Antibody recognition of a glycine-rich turn on HmuY

A turn made of glycines offers a binder little but backbone, so recognition must combine main-chain contacts with whatever side chains stand nearby. The HmuY protein of Capnocytophaga poses this problem, with a tyrosine, an aspartate and a histidine on the strands flanking such a turn. The binder is an antibody Fv. All structures and binding changes described here are computational predictions, not observations.

Target sequence: MKKMFLLAGISVTALFTFSCSKEETKKGETYLFKNTEKVEVLNVKSAKEITVSEQQPKFEGYQKYSFSKNTVVESDQWDIAFNGYTIIVNGGTSPNADKIAITGKGALYITEGTLENVTSIELEKLKNHTVNYTDWGQYDGGTHMVTPIAGKIIVIKTYEGQYVKMRIDSFYKDKGDQKSGANYKNTELGYYSFTFIKG

Starting design: VH: QITLKESGPTLVKPTQTLTLTCTFSGFSLSTKSVYVSWIRQPPGKALEWLASINSSDGKYYNPSLKSRLTVTKDTSKNQVVLTMTNMDPVDTATYYCARLHITRFDYWGQGTLVTVSS VL: DIQMTQSPSSLSTSVGDRVTITCRASQDVMKFVAWYQQKPGKAPKLLIYDASTLHSGVASRFSGSGSGTDFTFTISSLQPEDVATYFCQQAFFGPHTFGQGTKLEIK

A model of the two together, with the target as the first chain:
């Protein structure tokens, strides 16, 4: 995953920002979440293959996910996709056109709050297409782990045009980062656990 | 004001065990993502990280030296203790304690030179 | 272990000159590189962390950039008090490792 941040930050967003500026929303328009049912998802592998060596983890391929199906999917009808520390939405410009095609008009933004108290979202903010790990988590140089920052909520427009709010709960298999004494040697990185509410 | 200070012997014979104490002030190990770390520097050579310890008694060691190192803490005294067994002349170095905060060693003690010779 | 290789190993230049020191990691360390200044007989002092973030209280003439494997440290206008050895350090994976240092002198 070299250049992962280059793909997210440099060329891709600039080429397609004009196509997302008119997301069929008016300035100041909001969406109110009426549903309060939380859905917990455990252990979504963050890539097709994960190789951990003494030097660094490698993440090959994209793991596509559908909120409506509540599962990993292999089709072009996906809402978000994982590749290691990066989450993309099915919208905008592909960060790697040879590896994953964008087939939808999804978008996202990150806001502060809880799944409970983020009840109204501003539709005009749905302009971003990539989540960097620093958007939801923090790297700890002592443990060499990335763990969630409290209060980060990802708001997503799905492939089907619905709205989802979600919170990342862990990047480690079975939430291993939450156990006492956890570090890179006794955890299995690259497995997303998250909780979401569908609009 | 954050300070750290190393104390212990400056001369050790080969095969003996080195025990160094780091006394710190101005911060608590209970602060999230904060560690007290031991780092050494042989004369004219690069720094080498040895060990780190946090408030949860999480202990992290350089794998190349792990069998020889023990790090412990006494939070009531703001002290961290490094023990290194089977000292050899190649272990002659300045030994530092430093605070690791997230990704960086932001405060360092003055260091103590430990010479290993017969 | 991740090797951190600095270039040059020593550098002699004039007050007011721009100084550039590079550090190459043997593998991708993302942005997790810090830069330290060490004067003779003293402990290292943190200048830059996370590749480009200036540590509190550090003069603005110091800067850093890079990601992945290639990192650059710059002093925009060398001052007499900047005579020191400079080290890079990675904190991404395995044991924290340091570059061998770059000794900076004034002509």
């Amino acid at each position: 995953m070299k250049k992962m941040f280059l793909l997210a930050g440099i060329s891709v967003t600039a080429l397609f920002t004009f196509s997302c500026s008119k997301e069929e929303t008016k300035k100041g328009e909001t969406y109110l979440f009426k549903n309060t049912e939380k859905v917990e998802v455990l252990n979504v592998k963050s890539a097709k293959e994960i190789t951990v060596s003494e030097q660094q983890p490698k993440f090959e391929g994209y793991q596509k996910y559908s909120f409506s199906k509540n599962t990993v999917v292999e089709s072009d009808q996906w809402d978000i996709a994982f590749n290691g520390y990066t989450i993309i939405v099915n919208g905008g410009t592909s960060p790697n056109a040879d590896k994953i095609a964008i087939t939808g008009k999804g978008a996202l933004y990150i806001t502060e709050g809880t799944l409970e108290n983020v009840t109204s979202i501003e539709l005009e903010k749905l302009k971003n297409h990539t989540v960097n790990y620093t958007d939801w988590g923090q790297y700890d140089g002592g443990t060499h782990m990335v763990t969630p920052i409290a209060g980060k909520i990802i708001v997503i427009k799905t492939y089907e045009g619905q709205y989802v709010k979600m919170r990342i709960d862990s990047f480690y298999k079975d939430k291993g980062d939450q156990k006492s004494g956890a570090n890179y040697k006794n955890t299995e990185l690259g497995y997303y656990s998250f909780t979401f509410i569908k609009g | 004001q954050i300070t750290l200070k190393e104390s212990g012997p400056t001369l050790v014979k080969p095969t003996q065990t080195l025990t160094l104490t780091c006394t710190f002030s101005g911060f608590s190990l209970s602060t999230k993502s904060v560690y007290v770390s031991w780092i050494r520097q042989p004369p004219g050579k690069a720094l080498e990280w040895l060990a780190s310890i946090n408030s949860s008694d999480g202990k992290y060691y350089n794998p190349s030296l792990k069998s020889r190192l023990t790090v412990t803490k006494d939070t009531s005294k703001n002290q961290v203790v490094l023990t290194m067994t089977n000292m050899d002349p190649v272990d002659t170095a300045t030994y530092y304690c430093a605070r690791l905060h997230i990704t960086r060693f932001d405060y360092w003690g003055q260091g103590t030179l430990v010479t290993v010779s017969s | 272990d991740i090797q951190m290789t600095q270039s040059p190993s020593s550098l002699s230049t004039s007050v007011g000159d721009r100084v550039t020191i590079t550090c190459r990691a043997s593998q991708d360390v993302m942005k997790f590189v810090a830069w330290y200044q060490q004067k003779p007989g003293k402990a290292p002092k943190l200048l830059i962390y996370d590749a480009s973030t200036l540590h509190s209280g550090v003069a603005s003439r110091f800067s850093g950039s890079g990601s992945g494997t290639d990192f650059t440290f710059t002093i925009s206008s060398l001052q007499p008090e900047d005579v020191a050895t400079y080290f890079c350090q990675q904190a991404f994976f395995g044991p924290h490792t340091f570059g061998q240092g770059t000794k900076l002198e004034i002509k």

Binder residues carry H: for the heavy chain or L: for the light chain, and target residues have no prefix. Numbering is sequential along each chain and follows no antibody convention. Each design is made from the incumbent, the best design so far.

Initially, the turn at Gly141 and Gly142 meets both chains. The heavy chain also engages Gln138 and Asp140, while CDR-L3 hydrogen-bonds through its backbone to Tyr139 and His144.

Design 1 combines H:Ser33→Asp and L:Asp28→Glu. The serine, in CDR-H1, hydrogen-bonds to Asp140, and L:Asp28 grazes Gln56. The likely effect is weaker binding, so the incumbent stays. The model cannot place this variant reliably, but a new carboxylate beside Asp140 would plausibly be repelled.

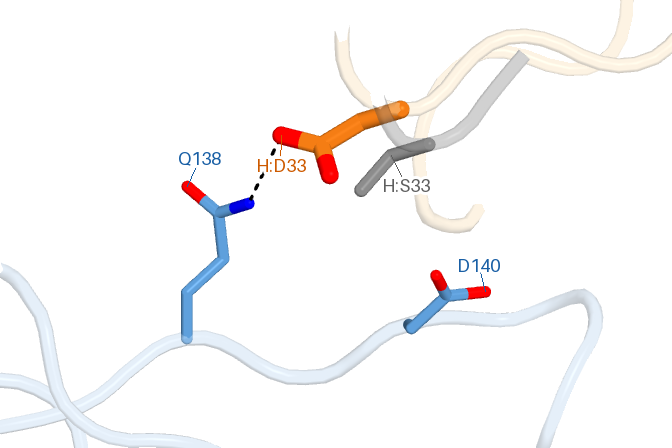
H:Ser33→Asp beside Gln138 and Asp140, with the old side chain gray, the new one orange and the target's residues blue. Throughout, dashed lines are the polar contacts of just the one model drawn; some don't hold up in repeat predictions, and the text doesn't count them.

Design 2 makes H:Ile102→Thr, H:Thr103→Val and L:Phe92→Leu. The isoleucine, in CDR-H3, rests on Gln138 and pairs its backbone with that of Gly141. The other two lie against Tyr139, and the phenylalanine's backbone bonds to Tyr139 and His144. Modelled with the target, this variant is seemingly a weaker binder. Its contacts are uncertain, though reduced packing along the strand may contribute.

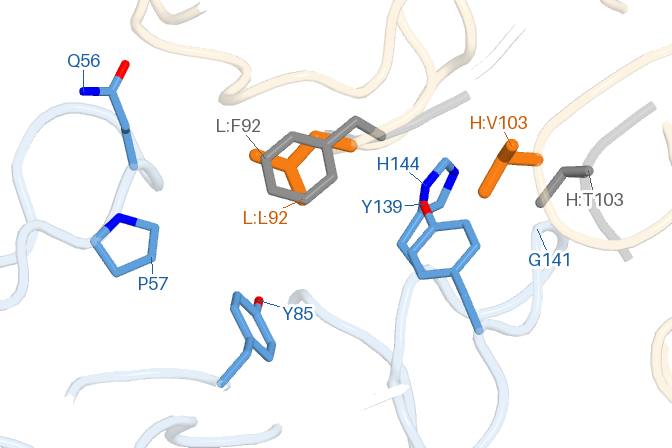
L:Phe92→Leu and H:Thr103→Val, shown with Tyr85, Tyr139 and His144.

Design 3 brings H:Ile102→His, L:Gly94→Phe and L:His96→Gly. The isoleucine meets Gln138 and Gly141, the glycine's backbone bonds to His144, and L:His96 bonds to the Gly141 backbone. Once these edits are introduced, the predicted interaction weakens. No dependable structure emerges, but redistributing bulk around the turn may spoil the fit.

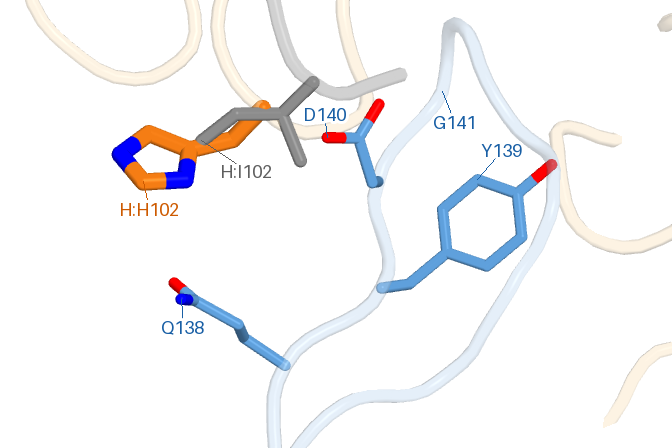
H:Ile102→His alongside the target segment from Gln138 to Gly141.

Design 4 pairs H:Leu100→Asn with L:Ala91→Leu. H:Leu100 brushes the turn's glycines, and the alanine's backbone bonds to Tyr139 and His144. Should these edits be adopted, the target is expected to be held far more weakly. The binding geometry is unresolved; one possibility is that a leucine displaces the CDR-L3 backbone.

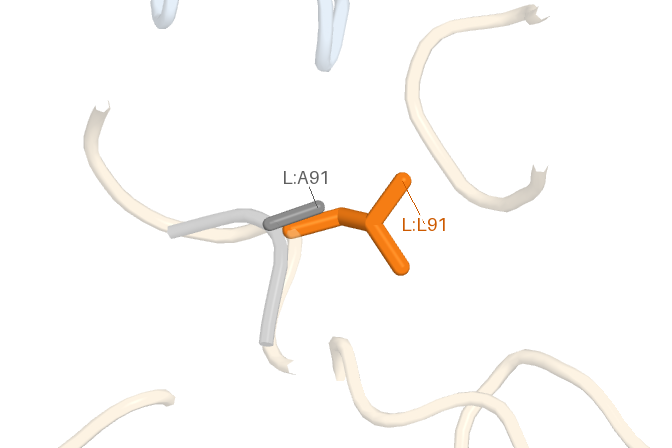
L:Ala91→Leu superimposed on the incumbent's pose, with no target residue near enough to draw.

Design 5 carries H:Tyr35→Lys, L:Ala91→Arg and L:Phe93→Glu. The tyrosine bonds to Asp140 and covers Gly142, the alanine makes its backbone bonds, and the phenylalanine lies against Glu54, Gln55 and Tyr184. Introducing these edits sharply lowers the computed affinity. The pose is in doubt, but trading rings for charges probably sacrifices packing and makes water costlier to remove.

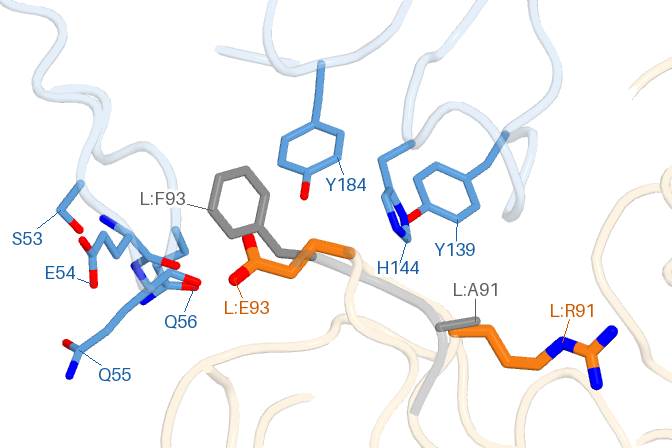
L:Phe93→Glu and L:Ala91→Arg on the incumbent's pose, with Glu54, Gln55, Tyr139, His144 and Tyr184.

Design 6 makes L:Phe32→Tyr and L:Ala91→Ser. The phenylalanine, in CDR-L1, sits against Tyr133 and Tyr139, and the alanine's backbone bonds to Tyr139 and His144. When both hydroxyls are introduced, the modelled complex is tighter, and this design becomes the incumbent. L:Tyr32 keeps the ring contacts and adds a hydrogen bond to Tyr133, while L:Ser91 preserves the backbone bonds. The new bond may help, but neither edit can be credited alone.

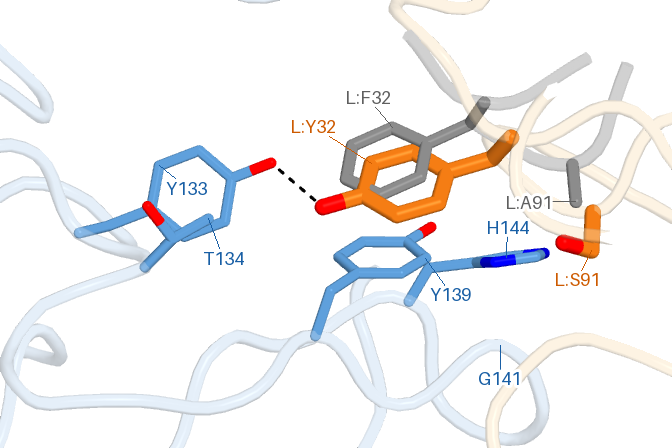
L:Ala91→Ser and L:Phe32→Tyr near Tyr133, Tyr139 and His144.

Design 7 combines H:Ser33→Asn, L:Tyr32→Val and L:Phe93→Arg. The serine bonds to Asp140, the tyrosine meets Tyr133 and Tyr139, and the phenylalanine spans Glu54, Gln55 and Tyr184. The predicted effect is much weaker binding. The arginine reaches the Gln55 backbone and still meets Tyr184, but the asparagine gives up Asp140 and the valine scarcely reaches Tyr133. H:Ile102 also leaves Gln138, and the losses apparently outweigh the gains.

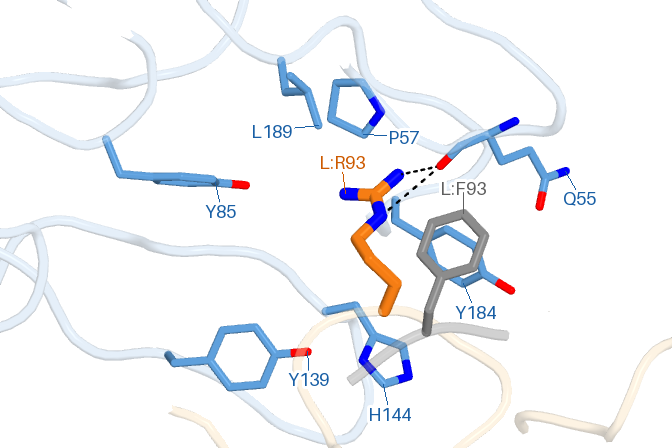
L:Phe93→Arg among Gln55, Tyr139, His144 and Tyr184.

Design 8 joins H:Ser33→Lys to L:Tyr32→Val, replacing hydrogen-bond partners of Asp140 and Tyr133. In the modelled complex, this variant appears to bind more weakly. The lysine forms a salt bridge with Asp140, but the valine only skims Tyr133 and Tyr139, and H:Lys66 approaches the like-charged Lys185. The salt bridge seemingly cannot repay these costs.

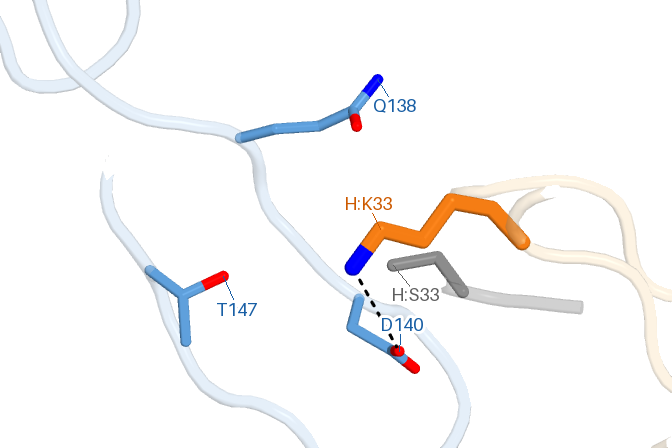
H:Ser33→Lys with Gln138, Asp140 and Thr147.

Design 9 makes H:Tyr35→Thr and L:Met30→Ile. The tyrosine engages Asp140 and Gly142, and the methionine leans on Tyr133. Once both are replaced, the computed interaction weakens greatly. The new contacts cannot be read with confidence, although threonine is probably too short to do the tyrosine's work.

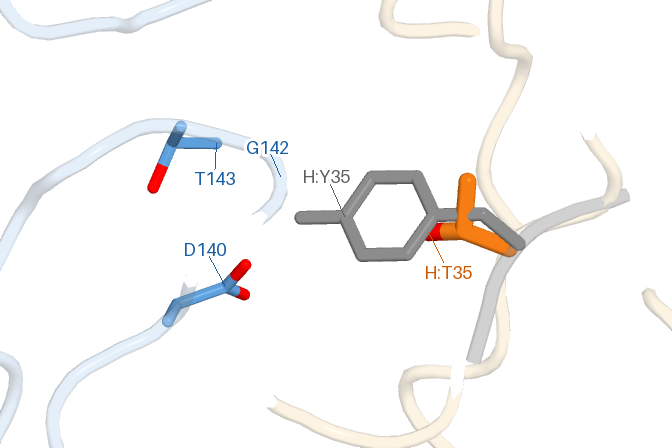
H:Tyr35→Thr on the incumbent's pose, beside Asp140, Gly142 and Thr143.

Design 10 brings H:Leu100→Phe, H:Ile102→Leu and L:Ser91→Ala. H:Leu100 just reaches the turn, the isoleucine meets Gln138 and Gly141, and the serine's backbone bonds to Tyr139 and His144. Should these edits be adopted, the target is predicted to be held more tightly, and all three are carried forward. H:Phe100 settles on Gly141, H:Leu102 keeps its predecessor's contacts, and H:Lys32 gains a bond to the Gln178 backbone. Several contacts lapse, including the backbone bonds at light position 91, the H:Ser33 bond to Asp140 and the packing of H:Thr103 on Tyr139. A flat ring may suit exposed glycine backbone, though its share of the gain is not isolated.

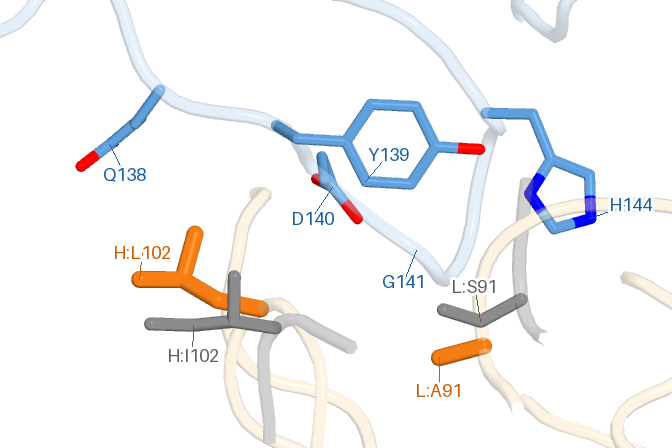
H:Ile102→Leu and L:Ser91→Ala with Gln138, Tyr139, Gly141 and His144.

Design 11 has the single edit L:Tyr32→Phe. The tyrosine bonds to Tyr133 and rests on Tyr139. Removing its hydroxyl raises the predicted affinity, giving a new incumbent. The ring stays on Tyr139, and H:Thr103 and the L:Ala91 backbone both regain that residue, while L:Met30 leaves Tyr133. In this setting, a close fit around Tyr139 seems worth more than the bond to Tyr133. The gain in design 6 may therefore reflect its serine or its different CDR-H3.

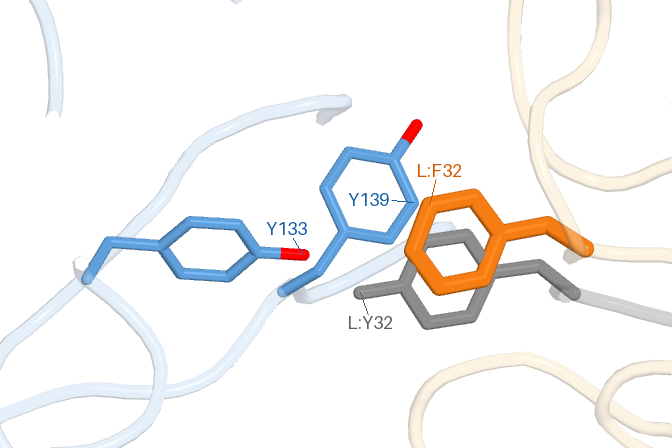
L:Tyr32→Phe beside Tyr133 and Tyr139.

Design 12 combines H:Ser33→Thr, H:Tyr35→Arg and L:Phe32→Leu. The serine now only grazes Gln138 and Asp140, the tyrosine holds Asp140 and Gly142, and the phenylalanine meets Tyr139. The expected effect is far weaker binding. No trustworthy pose is available, but the result again suggests that positive charge near Asp140 does not make up for lost rings.

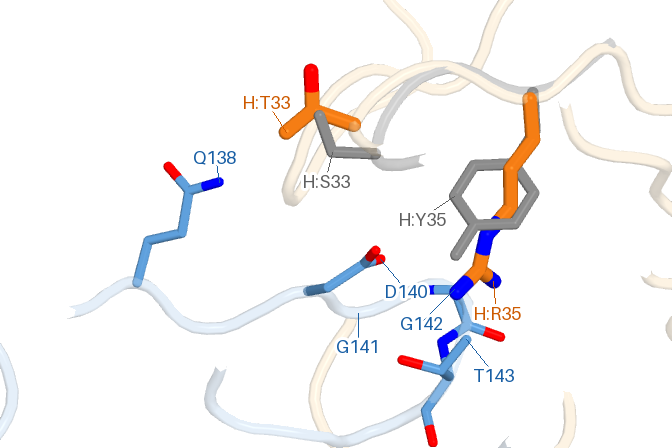
H:Tyr35→Arg and H:Ser33→Thr on the incumbent's pose, with Gln138, Asp140 and Gly142.

Design 13 makes L:Ala91→Val and L:Gly94→Leu. Both old residues bond to His144 through their backbones, and the alanine also bonds to Tyr139. Modelled with the target, the variant is seemingly a much weaker binder. Those bonds give way to glancing contacts, and L:Phe93 shifts from Glu54 and Tyr184 toward Gln56. The added bulk probably pushes CDR-L3 out of position.

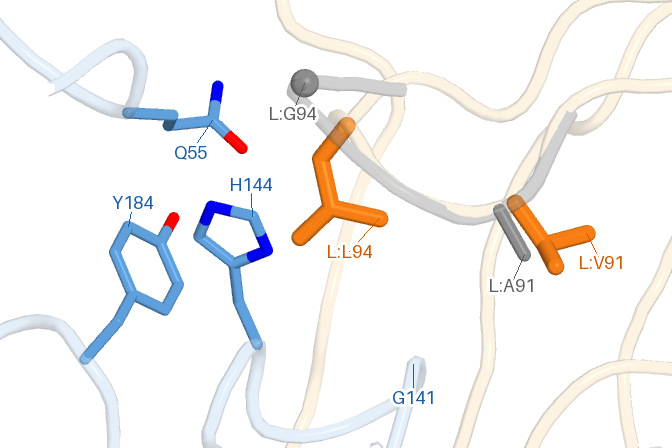
L:Gly94→Leu and L:Ala91→Val with Gln55, Gly141, His144 and Tyr184, the incumbent being superimposed on the variant's pose.

Design 14 makes only H:Leu102→Ile, where the leucine lies on Gln138 and bonds to the Gly141 backbone. Once isoleucine is introduced, the modelled interaction weakens. It keeps these contacts, yet H:Thr103 and the L:Ala91 backbone lose their hold on Tyr139. Isoleucine branches closer to the main chain, which may unsettle its neighbours.

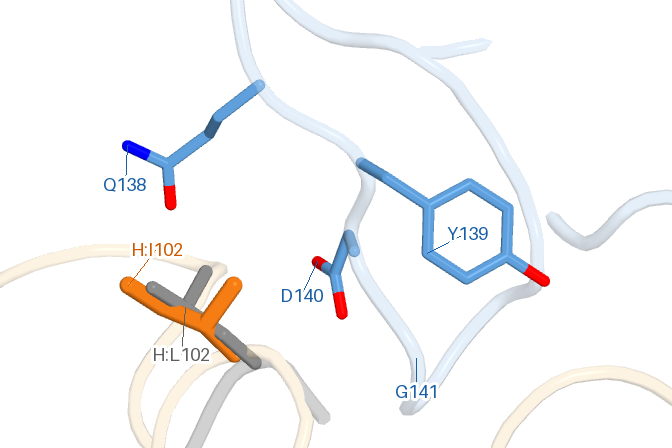
H:Leu102→Ile with Gln138, Tyr139, Asp140 and Gly141.

Design 15 pairs H:Phe100→Leu with L:Gly94→His. The phenylalanine covers Gly141 and Gly142, and the glycine's backbone bonds to His144. With these edits adopted, the target is expected to be held much more loosely. The leucine hardly reaches Gly142, and the histidine lies against His144 and Tyr184 without the backbone bond. L:Ala91 also loses its bond to Tyr139. Uncovering the turn and crowding CDR-L3 may both contribute.

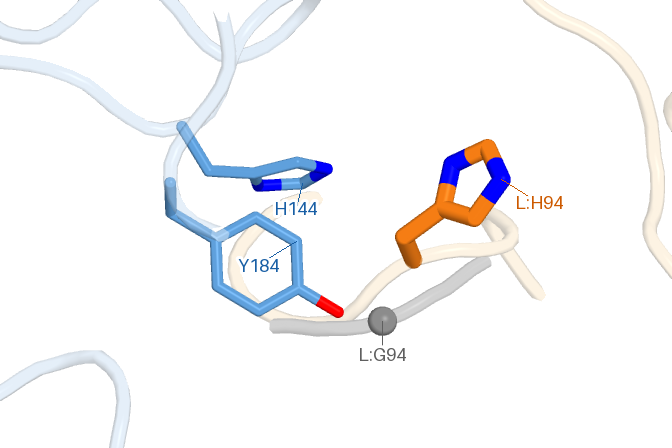
L:Gly94→His next to His144 and Tyr184.

Design 16 carries H:Tyr60→Phe, H:Phe100→Ile and L:Phe93→Leu. The tyrosine, in CDR-H2, contacts Thr143, Gly181 and Asn183 and bonds to the Ala182 backbone. H:Phe100 covers the turn, and L:Phe93 meets Glu54, Gln55 and Tyr184. Introducing these edits greatly lowers the predicted affinity. The variant's placement is uncertain, and the missing hydroxyl or either lost ring could be responsible.

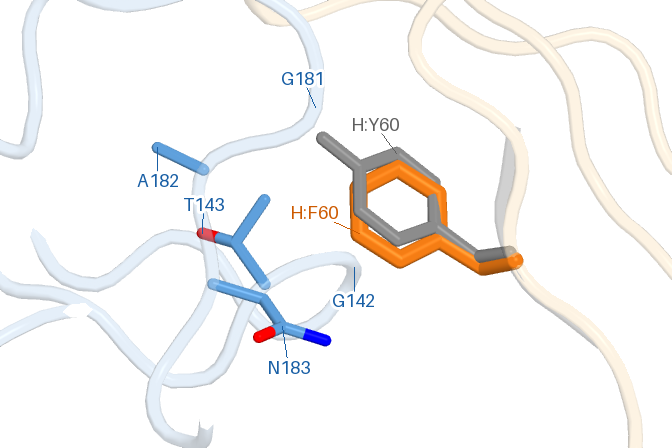
H:Tyr60→Phe on the incumbent's pose, with Thr143, Gly181, Ala182 and Asn183.

The best of the series is design 11, which is predicted to bind far better than the start, with moderate confidence in its modelled interface. Both light-chain edits of design 6 have reverted, leaving only H:Leu100→Phe and H:Ile102→Leu.

Final design: VH: QITLKESGPTLVKPTQTLTLTCTFSGFSLSTKSVYVSWIRQPPGKALEWLASINSSDGKYYNPSLKSRLTVTKDTSKNQVVLTMTNMDPVDTATYYCARFHLTRFDYWGQGTLVTVSS VL: DIQMTQSPSSLSTSVGDRVTITCRASQDVMKFVAWYQQKPGKAPKLLIYDASTLHSGVASRFSGSGSGTDFTFTISSLQPEDVATYFCQQAFFGPHTFGQGTKLEIK

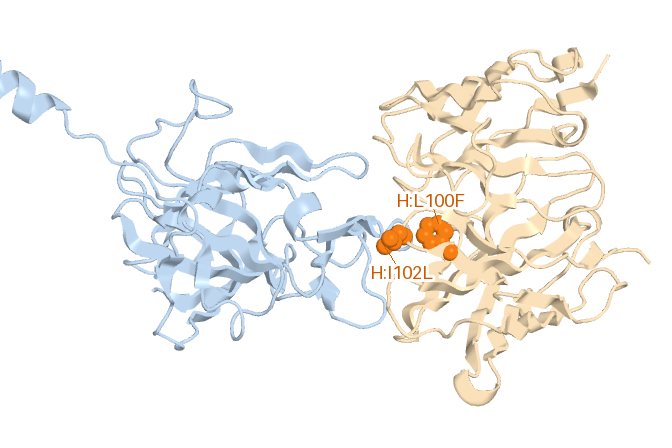
The whole final complex, with the target pale blue, the binder pale orange and the side chains that differ from the start as orange spheres.

The predictions favor a binder that covers the glycine turn and fits closely around Tyr139. In CDR-H3 they favor H:Phe100 over the turn and H:Leu102 against Gln138, with H:Thr103 on Tyr139. Aromatic side chains carry much of the rest: H:Tyr35 at Asp140, H:Tyr60 on the loop around Ala182, L:Phe32 and L:Phe92 on Tyr139, and L:Phe93 between Gln55 and Tyr184. CDR-L3 fares best with alanine or serine at position 91 and glycine at 94, presumably because small residues let its backbone reach Tyr139 and His144.

The predictions disfavor bulk at those small positions, an acid facing Asp140, and the exchange of interface rings for aliphatic or charged side chains. Only the preferences for H:Leu102 over isoleucine and L:Phe32 over tyrosine rest on single edits; the others are inferred from edits made together.